Interviewer: We start with a 91-residue minibinder against a glycoside hydrolase from Bacteroidales.

Target sequence: MKSIYRILSLLLVCLLAQSCGDYPLDDNNLLITDSELCYISNFELRGPDDRNVLVETNIPDVEGDGTVITAVAKFGTNLKHVKPHCSVAKDCILTPSMGGWIDFSQSRQYTVISGNRQVKRTYTITVSLQGE

Starting binder: SLKKMLEIAIEILKILMEIFLIAAKNGKKVTVDSVLNEFFQKVQAGEYSKEQRKELYRFLPAMRSPAMKPMFKIIVKEMKEWFKENGLPVN

Folding the sequences together gives this model.
């Protein structure tokens, strides 16, 4: 219980200190860097209990040019009500939003944009059910 | 203002708590990079105004700066200690 106030205090110090820093930011306060890295390195799909339902994922090599992600969800998963999450290369932004409730019964597209905003990759993510 | 900063800090704490809870449920290690990815996506998907989202996103560059990265490591450490003190799993 006492440590929660310590964490809050540290967060306040962090926010105060960042107001002293100058960073190149876009219109949404997201950092702009010189990085051209642009990839998805991990993908999860979470059910209503926030547990990952995927039993298999196939993500293209981050060093390659592949943009097709396939995954298999365990039997009984309601693909119409799941929360996707992914890991992207540093400083990237992702569009459209991921992490909310989404219908993954059909393939979906997500675009990763590099830290320097010059490189874009559009991934197609397809999720199937176990036994299909 | 200080009140606005406190409100933003409380919201960041709530988001961090959710990130750590989800990692615990999935038996996943919490790292700086995993927190940054999760934070970005939770703010993007959250029901925030454009202005609220922009203020929350300012936390991301602070965590990446060389001056602030040690502070963020301390924050992650303190979060892990809080979880341990409350009998919650954490890696």

How does it sit?

Designer: Helices 1 and 4 of the binder flank the target's hydrophobic N-terminal helix, around Ile7, Leu11 and Leu15. Helix 2 meets the target's strands near His85, helix 3 follows its loop from Tyr23 to Leu31, and the end of helix 1 reaches its Asp50. All the structures and binding effects here come from prediction, not laboratory measurement.

Interviewer: With the starting design as our reference, how does N26M with N37H compare?

Designer: It falls far short in predicted affinity. Asn26 hydrogen-bonds to the target backbone at Asp50 and Asn52, which methionine's side chain cannot do. His37 gains a backbone bond to target Val88, but Glu38 loses its salt bridge to target Arg46. The lost polar contacts probably outweigh the gain.

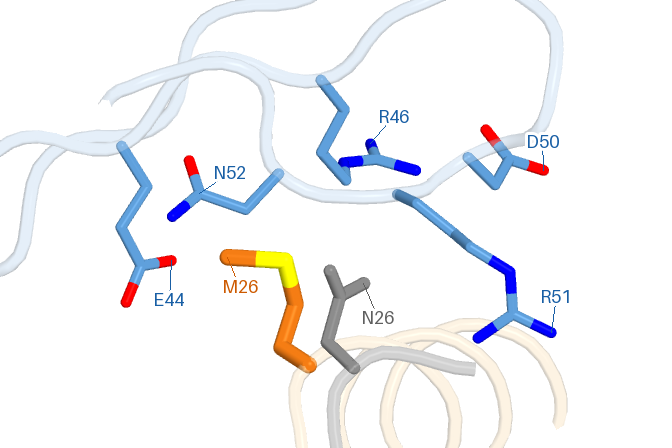
N26M near target Asp50, Arg51 and Asn52, with the old side chain gray, the new one orange and target residues blue. Only one of the repeated predictions is pictured each time, with dashes for its possible hydrogen bonds; a bond that most other predictions lack is treated as absent in the text.

Interviewer: Does R58Y with F59R reduce affinity?

Designer: Yes, predicted affinity decreases. In helix 3, position 58 moves from target Asn29 to Gly21 and Leu25. Phe59 gives up target Leu11, and its replacement lies against Leu15, plausibly a poor setting for a charge.

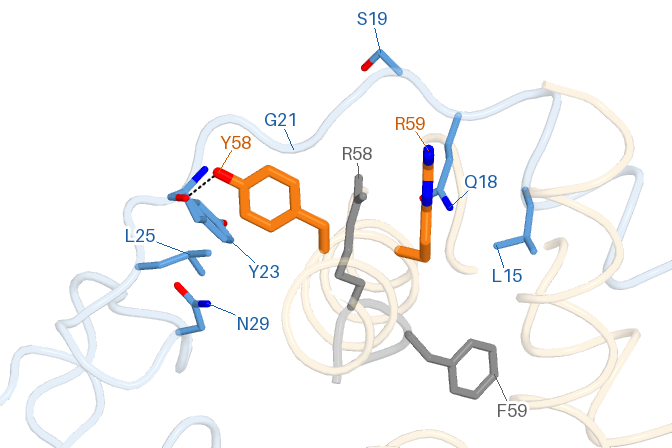
R58Y and F59R near target Leu15, Gln18, Leu25 and Asn29.

Interviewer: Evaluate A9G with N26P.

Designer: Predicted affinity drops sharply. Ala9 rests on target Leu12, which glycine only grazes, and Pro26 loses asparagine's backbone bonds to the target. Both new residues tend to destabilize helices, so helix 1 itself may suffer.

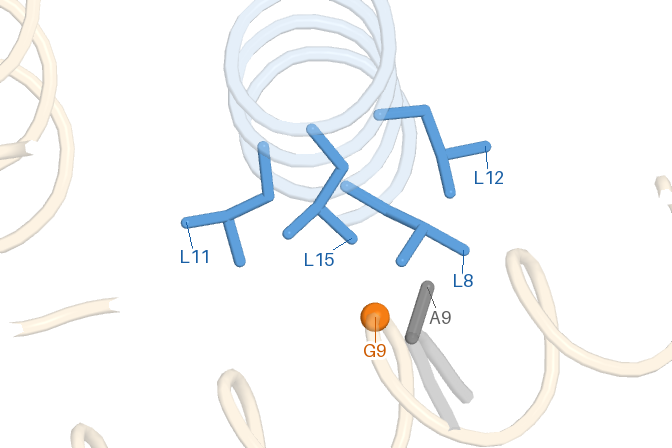
A9G beside target Leu8, Leu11, Leu12 and Leu15.

Interviewer: Do W82F and E85M make a weaker binder?

Designer: Not weaker, just about equivalent in the prediction. In helix 4, Trp82 covers target Ser3, Ile4 and Ile7, while phenylalanine keeps only Ile4. Position 85 hardly engages either way. This edge seems to tolerate a smaller ring, but the reference stays.

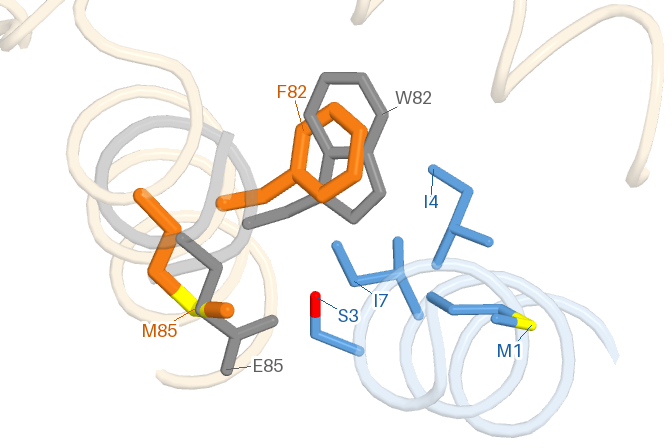
W82F and E85M near target Met1, Ser3, Ile4 and Ile7.

Interviewer: How does A9P with E38K compare?

Designer: It is predicted to bind far less well. Pro9 still meets target Leu12 but may distort helix 1. Lys38 loses glutamate's salt bridge to target Arg46 and hydrogen bond to His85, and brings positive charge to that neighborhood.

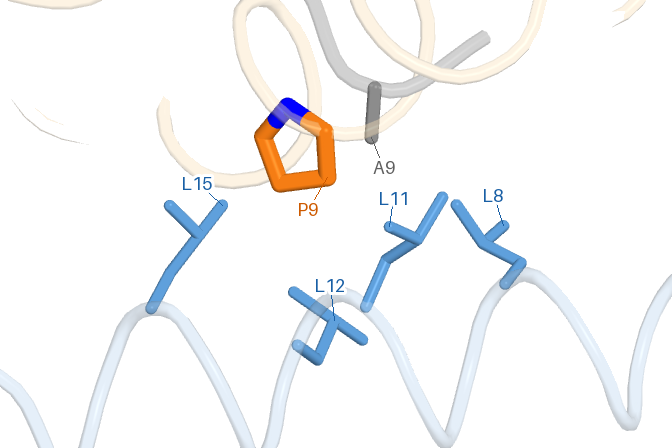
A9P beside target Leu12 and Leu15.

Interviewer: Does K28L with Q41V lower affinity?

Designer: Yes, computed affinity falls. Leu28, in a binder loop, cannot form lysine's salt bridge with target Glu44. Val41 still touches target His85 but lacks the amide that bonds to the Cys86 backbone. Either loss could contribute.

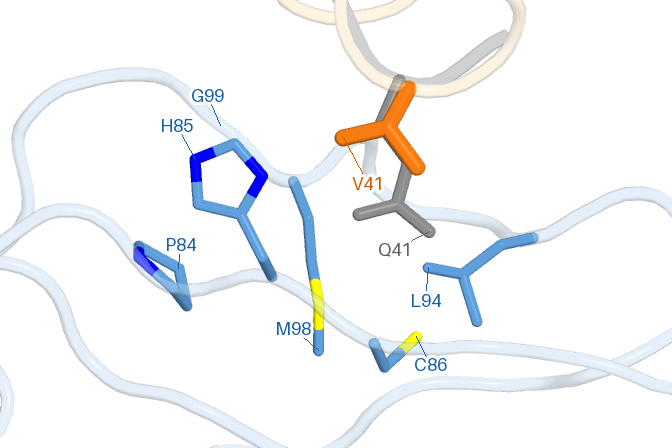
Q41V near target His85 and Cys86.

Interviewer: What is the effect of K54F with Y57W?

Designer: Predicted affinity decreases. Phe54 lies against target Leu25 and Asn29 but loses the hydrogen bonds to Asp27 and Asn29. Trp57 keeps target Leu30 and adds Ile93, while binder Phe40 loses Leu30. Extra bulk may crowd this loop.

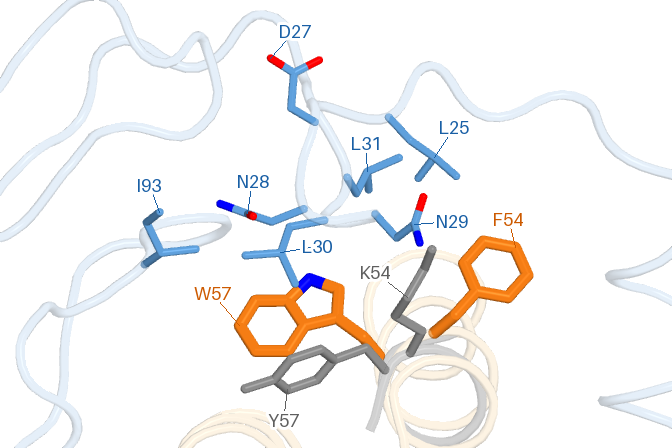
K54F and Y57W near target Asp27, Asn29, Leu30 and Ile93.

Interviewer: Is the binder weaker with L13A and E78Q?

Designer: Yes, it is modelled as weaker. Alanine seems too short to replace Leu13 against target Ile4 and Leu11. Gln78 retains a hydrogen bond to target Arg6 but loses the charge pairing. Both mutations loosen contact with the same target helix.

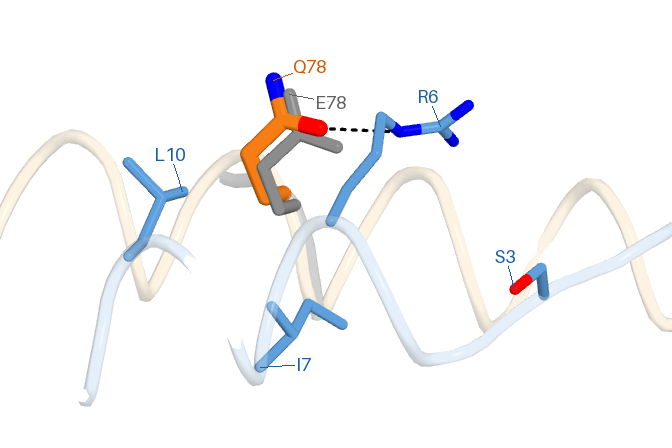
E78Q near target Arg6, Ile7 and Leu10.

Interviewer: How do F59R and L60Q fare together?

Designer: They fall short of the reference in the prediction. Gln60 picks up target Leu31, but Arg59 again leaves Leu11 for Leu15 and Gln18. As before, binder Leu6 and Ala9 lose target Leu12. The repetition casts suspicion on the arginine without isolating it.

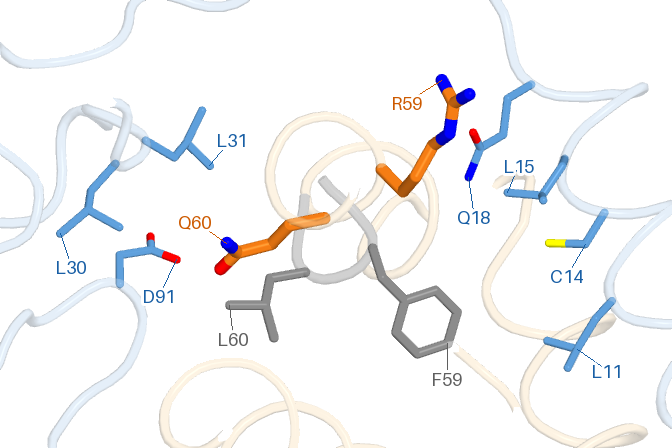
F59R and L60Q near target Leu11, Leu15, Gln18 and Leu31.

Interviewer: Does A45V with R58Y reduce affinity?

Designer: Yes, the model suggests a decrease. Position 45 shifts from target Gly99 to Ser97 and Met98, and Tyr58 leaves Asn29 for Gln18 and Tyr23. The tyrosine settles differently than before, so it may lack a natural seat here.

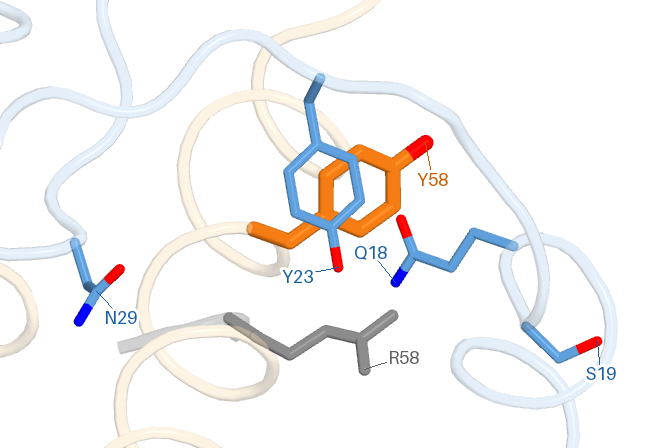
R58Y near target Gln18, Tyr23 and Asn29.

Interviewer: Evaluate Q41K with E55N.

Designer: The predicted outcome is much worse, with no reliable placement of the binder. In the reference, Gln41 bonds to the target's Cys86 backbone, whereas Glu55 only brushes Asn29. That makes position 41 the likelier cause, but the new contacts cannot be trusted to explain it.

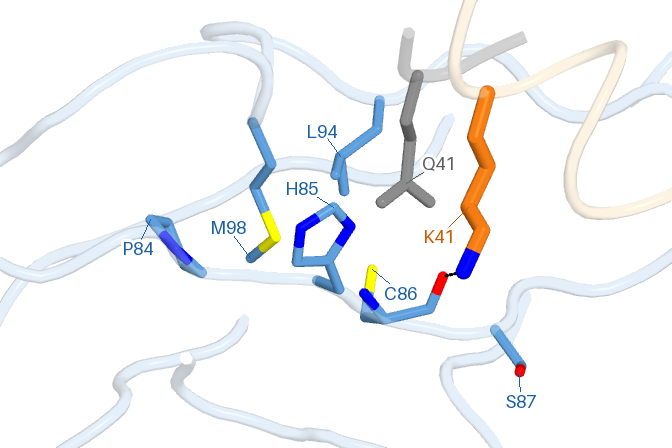
Q41K near target His85, Cys86 and Ser87.

Interviewer: Do K28E and M79I weaken binding?

Designer: Predicted binding is about equivalent, so the reference stays. Ile79 keeps methionine's contact with target Ile7. Glu28 swaps a salt bridge for like charges beside target Glu44, with little apparent cost. That bridge may be dispensable, which would point toward Q41V in the earlier K28L pair.

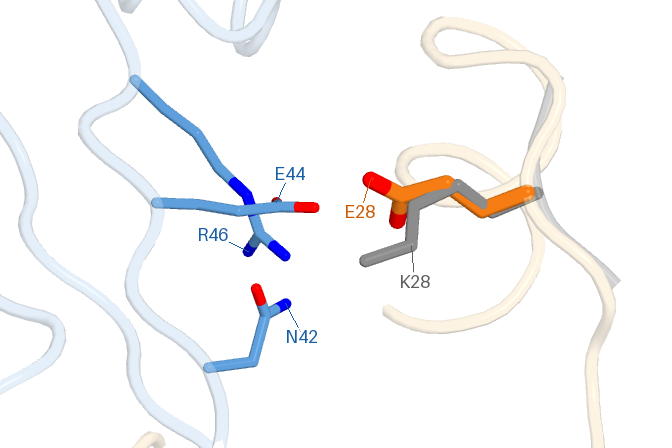
K28E near target Asn42, Glu44 and Arg46.

Interviewer: How does Q44Y with E78K compare?

Designer: Its predicted affinity is lower. Tyr44 reaches target Leu30 and Ile93 but loses glutamine's bond to the Leu94 backbone. Lys78 keeps target Ile7 but cannot pair with Arg6. Both replacements of Glu78 accompany declines, suggesting its negative charge helps.

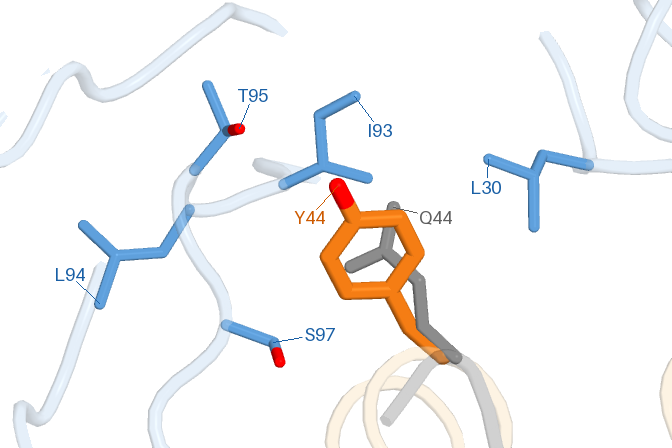
Q44Y near target Leu30, Ile93 and Leu94, with the old binder laid onto the new pose.

Interviewer: Does Y57S with R64E reduce affinity?

Designer: No, predicted affinity increases, and this becomes the reference. Ser57 trades tyrosine's contact with target Leu30 for a hydrogen bond to the Asn29 backbone. Position 64 switches salt-bridge partners from target Asp91 to Lys90. Binder Gln44 now reaches Leu30, perhaps using the vacated space, though Glu38 loses its bridge to target Arg46. The two mutations' contributions cannot be separated.

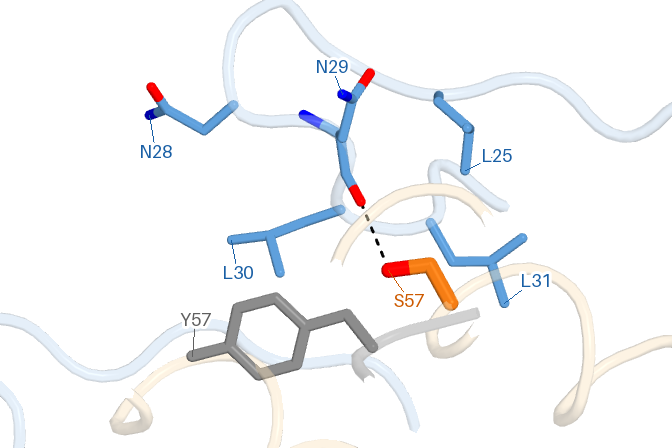
Y57S near target Asn29, Leu30 and Leu31.

Interviewer: On that new reference, evaluate E38R with L60N.

Designer: Computed affinity falls steeply. Arg38 gains a salt bridge to target Glu44 but loses the hydrogen bond to His85. Asn60 gives up a faint contact with target Leu31, and Ser57 loses its new bond. Both positive residues tried at 38 accompany large declines, so even a fresh salt bridge may not compensate.

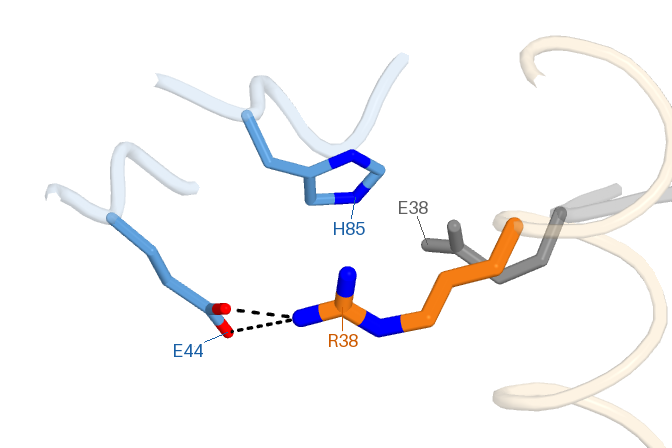
E38R near target Glu44 and His85.

Interviewer: Do L13V and L16F make it weaker?

Designer: Yes, much weaker in the prediction. Val13 keeps target Leu8 but loses Ile4 and Leu11, and Phe16 only skims Leu11. Binder Met5 and Ile12 also lose target Leu15. Shape evidently matters here as well as hydrophobicity, at least in the model.

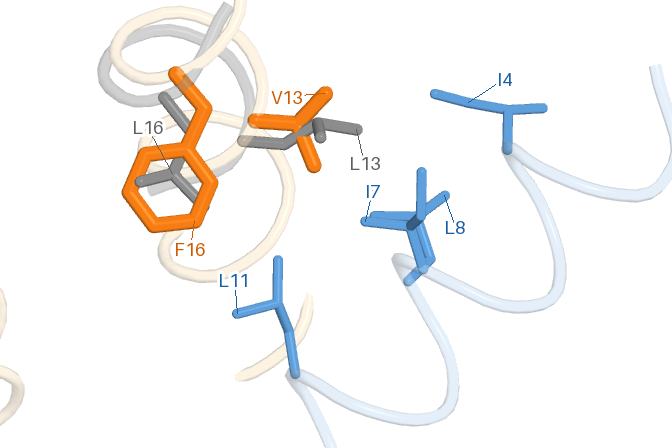
L13V and L16F near target Ile4, Leu8 and Leu11.

Interviewer: How does N37D with F40G compare?

Designer: It falls far below the reference in predicted affinity. Position 37 exchanges a backbone bond at target Val88 for a bond to Ser87. Gly40 loses phenylalanine's contacts with target Leu30, Leu31 and Asp91, probably leaving a gap and making helix 2 more flexible.

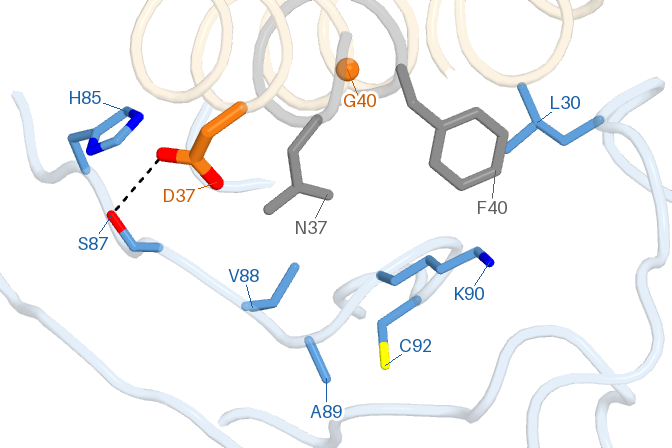
N37D and F40G near target Leu30, Ser87 and Val88.

Interviewer: Does F40H with A62K lower affinity?

Designer: No, predicted affinity rises, and both mutations join the reference. His40 lets go of the target leucines but keeps a ring against Asp91 and bonds to the Cys92 backbone. Where Ala62 touches target Gln18, lysine bonds to the backbone of Cys14, Leu15 and Ala17. It plausibly caps the end of that helix, where free carbonyls welcome a positive charge, though either mutation could drive the gain.

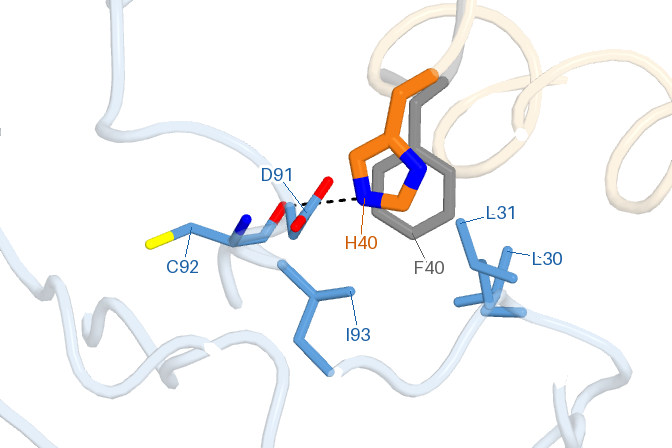
F40H near target Leu30, Asp91 and Cys92.

Interviewer: What is the effect of R58K with K62N?

Designer: There is no discernible predicted effect, so the reference stays. Lys58 loses arginine's contact with target Leu25. Asn62 replaces the helix cap with hydrogen bonds to target Gln18, Tyr23 and the Ser19 backbone. Position 62 therefore seems able to use different polar partners.

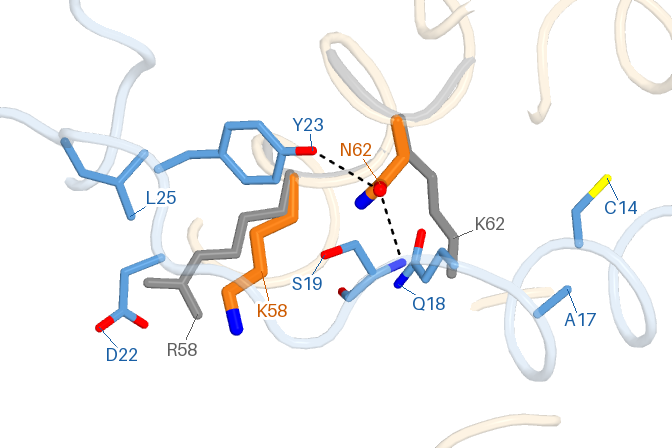
R58K and K62N near target Gln18, Ser19, Tyr23 and Leu25.

Interviewer: Which design is best overall?

Designer: The one carrying F40H, Y57S, A62K and R64E. It is predicted to bind far better than the start, with a confidently modelled interface.

Final binder: SLKKMLEIAIEILKILMEIFLIAAKNGKKVTVDSVLNEFHQKVQAGEYSKEQRKELSRFLPKMESPAMKPMFKIIVKEMKEWFKENGLPVN

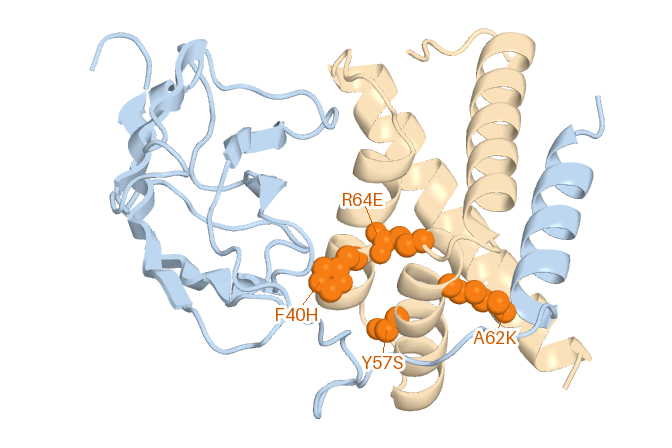
The final complex, with the target pale blue, the binder pale orange and side chains changed from the start as orange spheres.

Interviewer: What does this target want from a binder?

Designer: The predictions favor a fitted hydrophobic surface against its N-terminal helix: binder Ala9, Leu13, Leu16 and Phe59, with Glu78 pairing with target Arg6. Along the target's loops and strands, they favor side chains that hydrogen-bond to backbone, namely binder Asn26, His40, Gln41, Gln44 and Ser57. They also favor Glu38 by target His85, Glu64 by target Lys90, and lysine or asparagine at binder position 62.

They disfavor glycine or proline in the contacting helices, positive charge at binder positions 38, 41, 59 and 78, smaller residues at 13, and bulky aromatics in place of the polar residues at 44, 54 and 58. Since every trial pairs mutations, these preferences for individual positions remain inferences.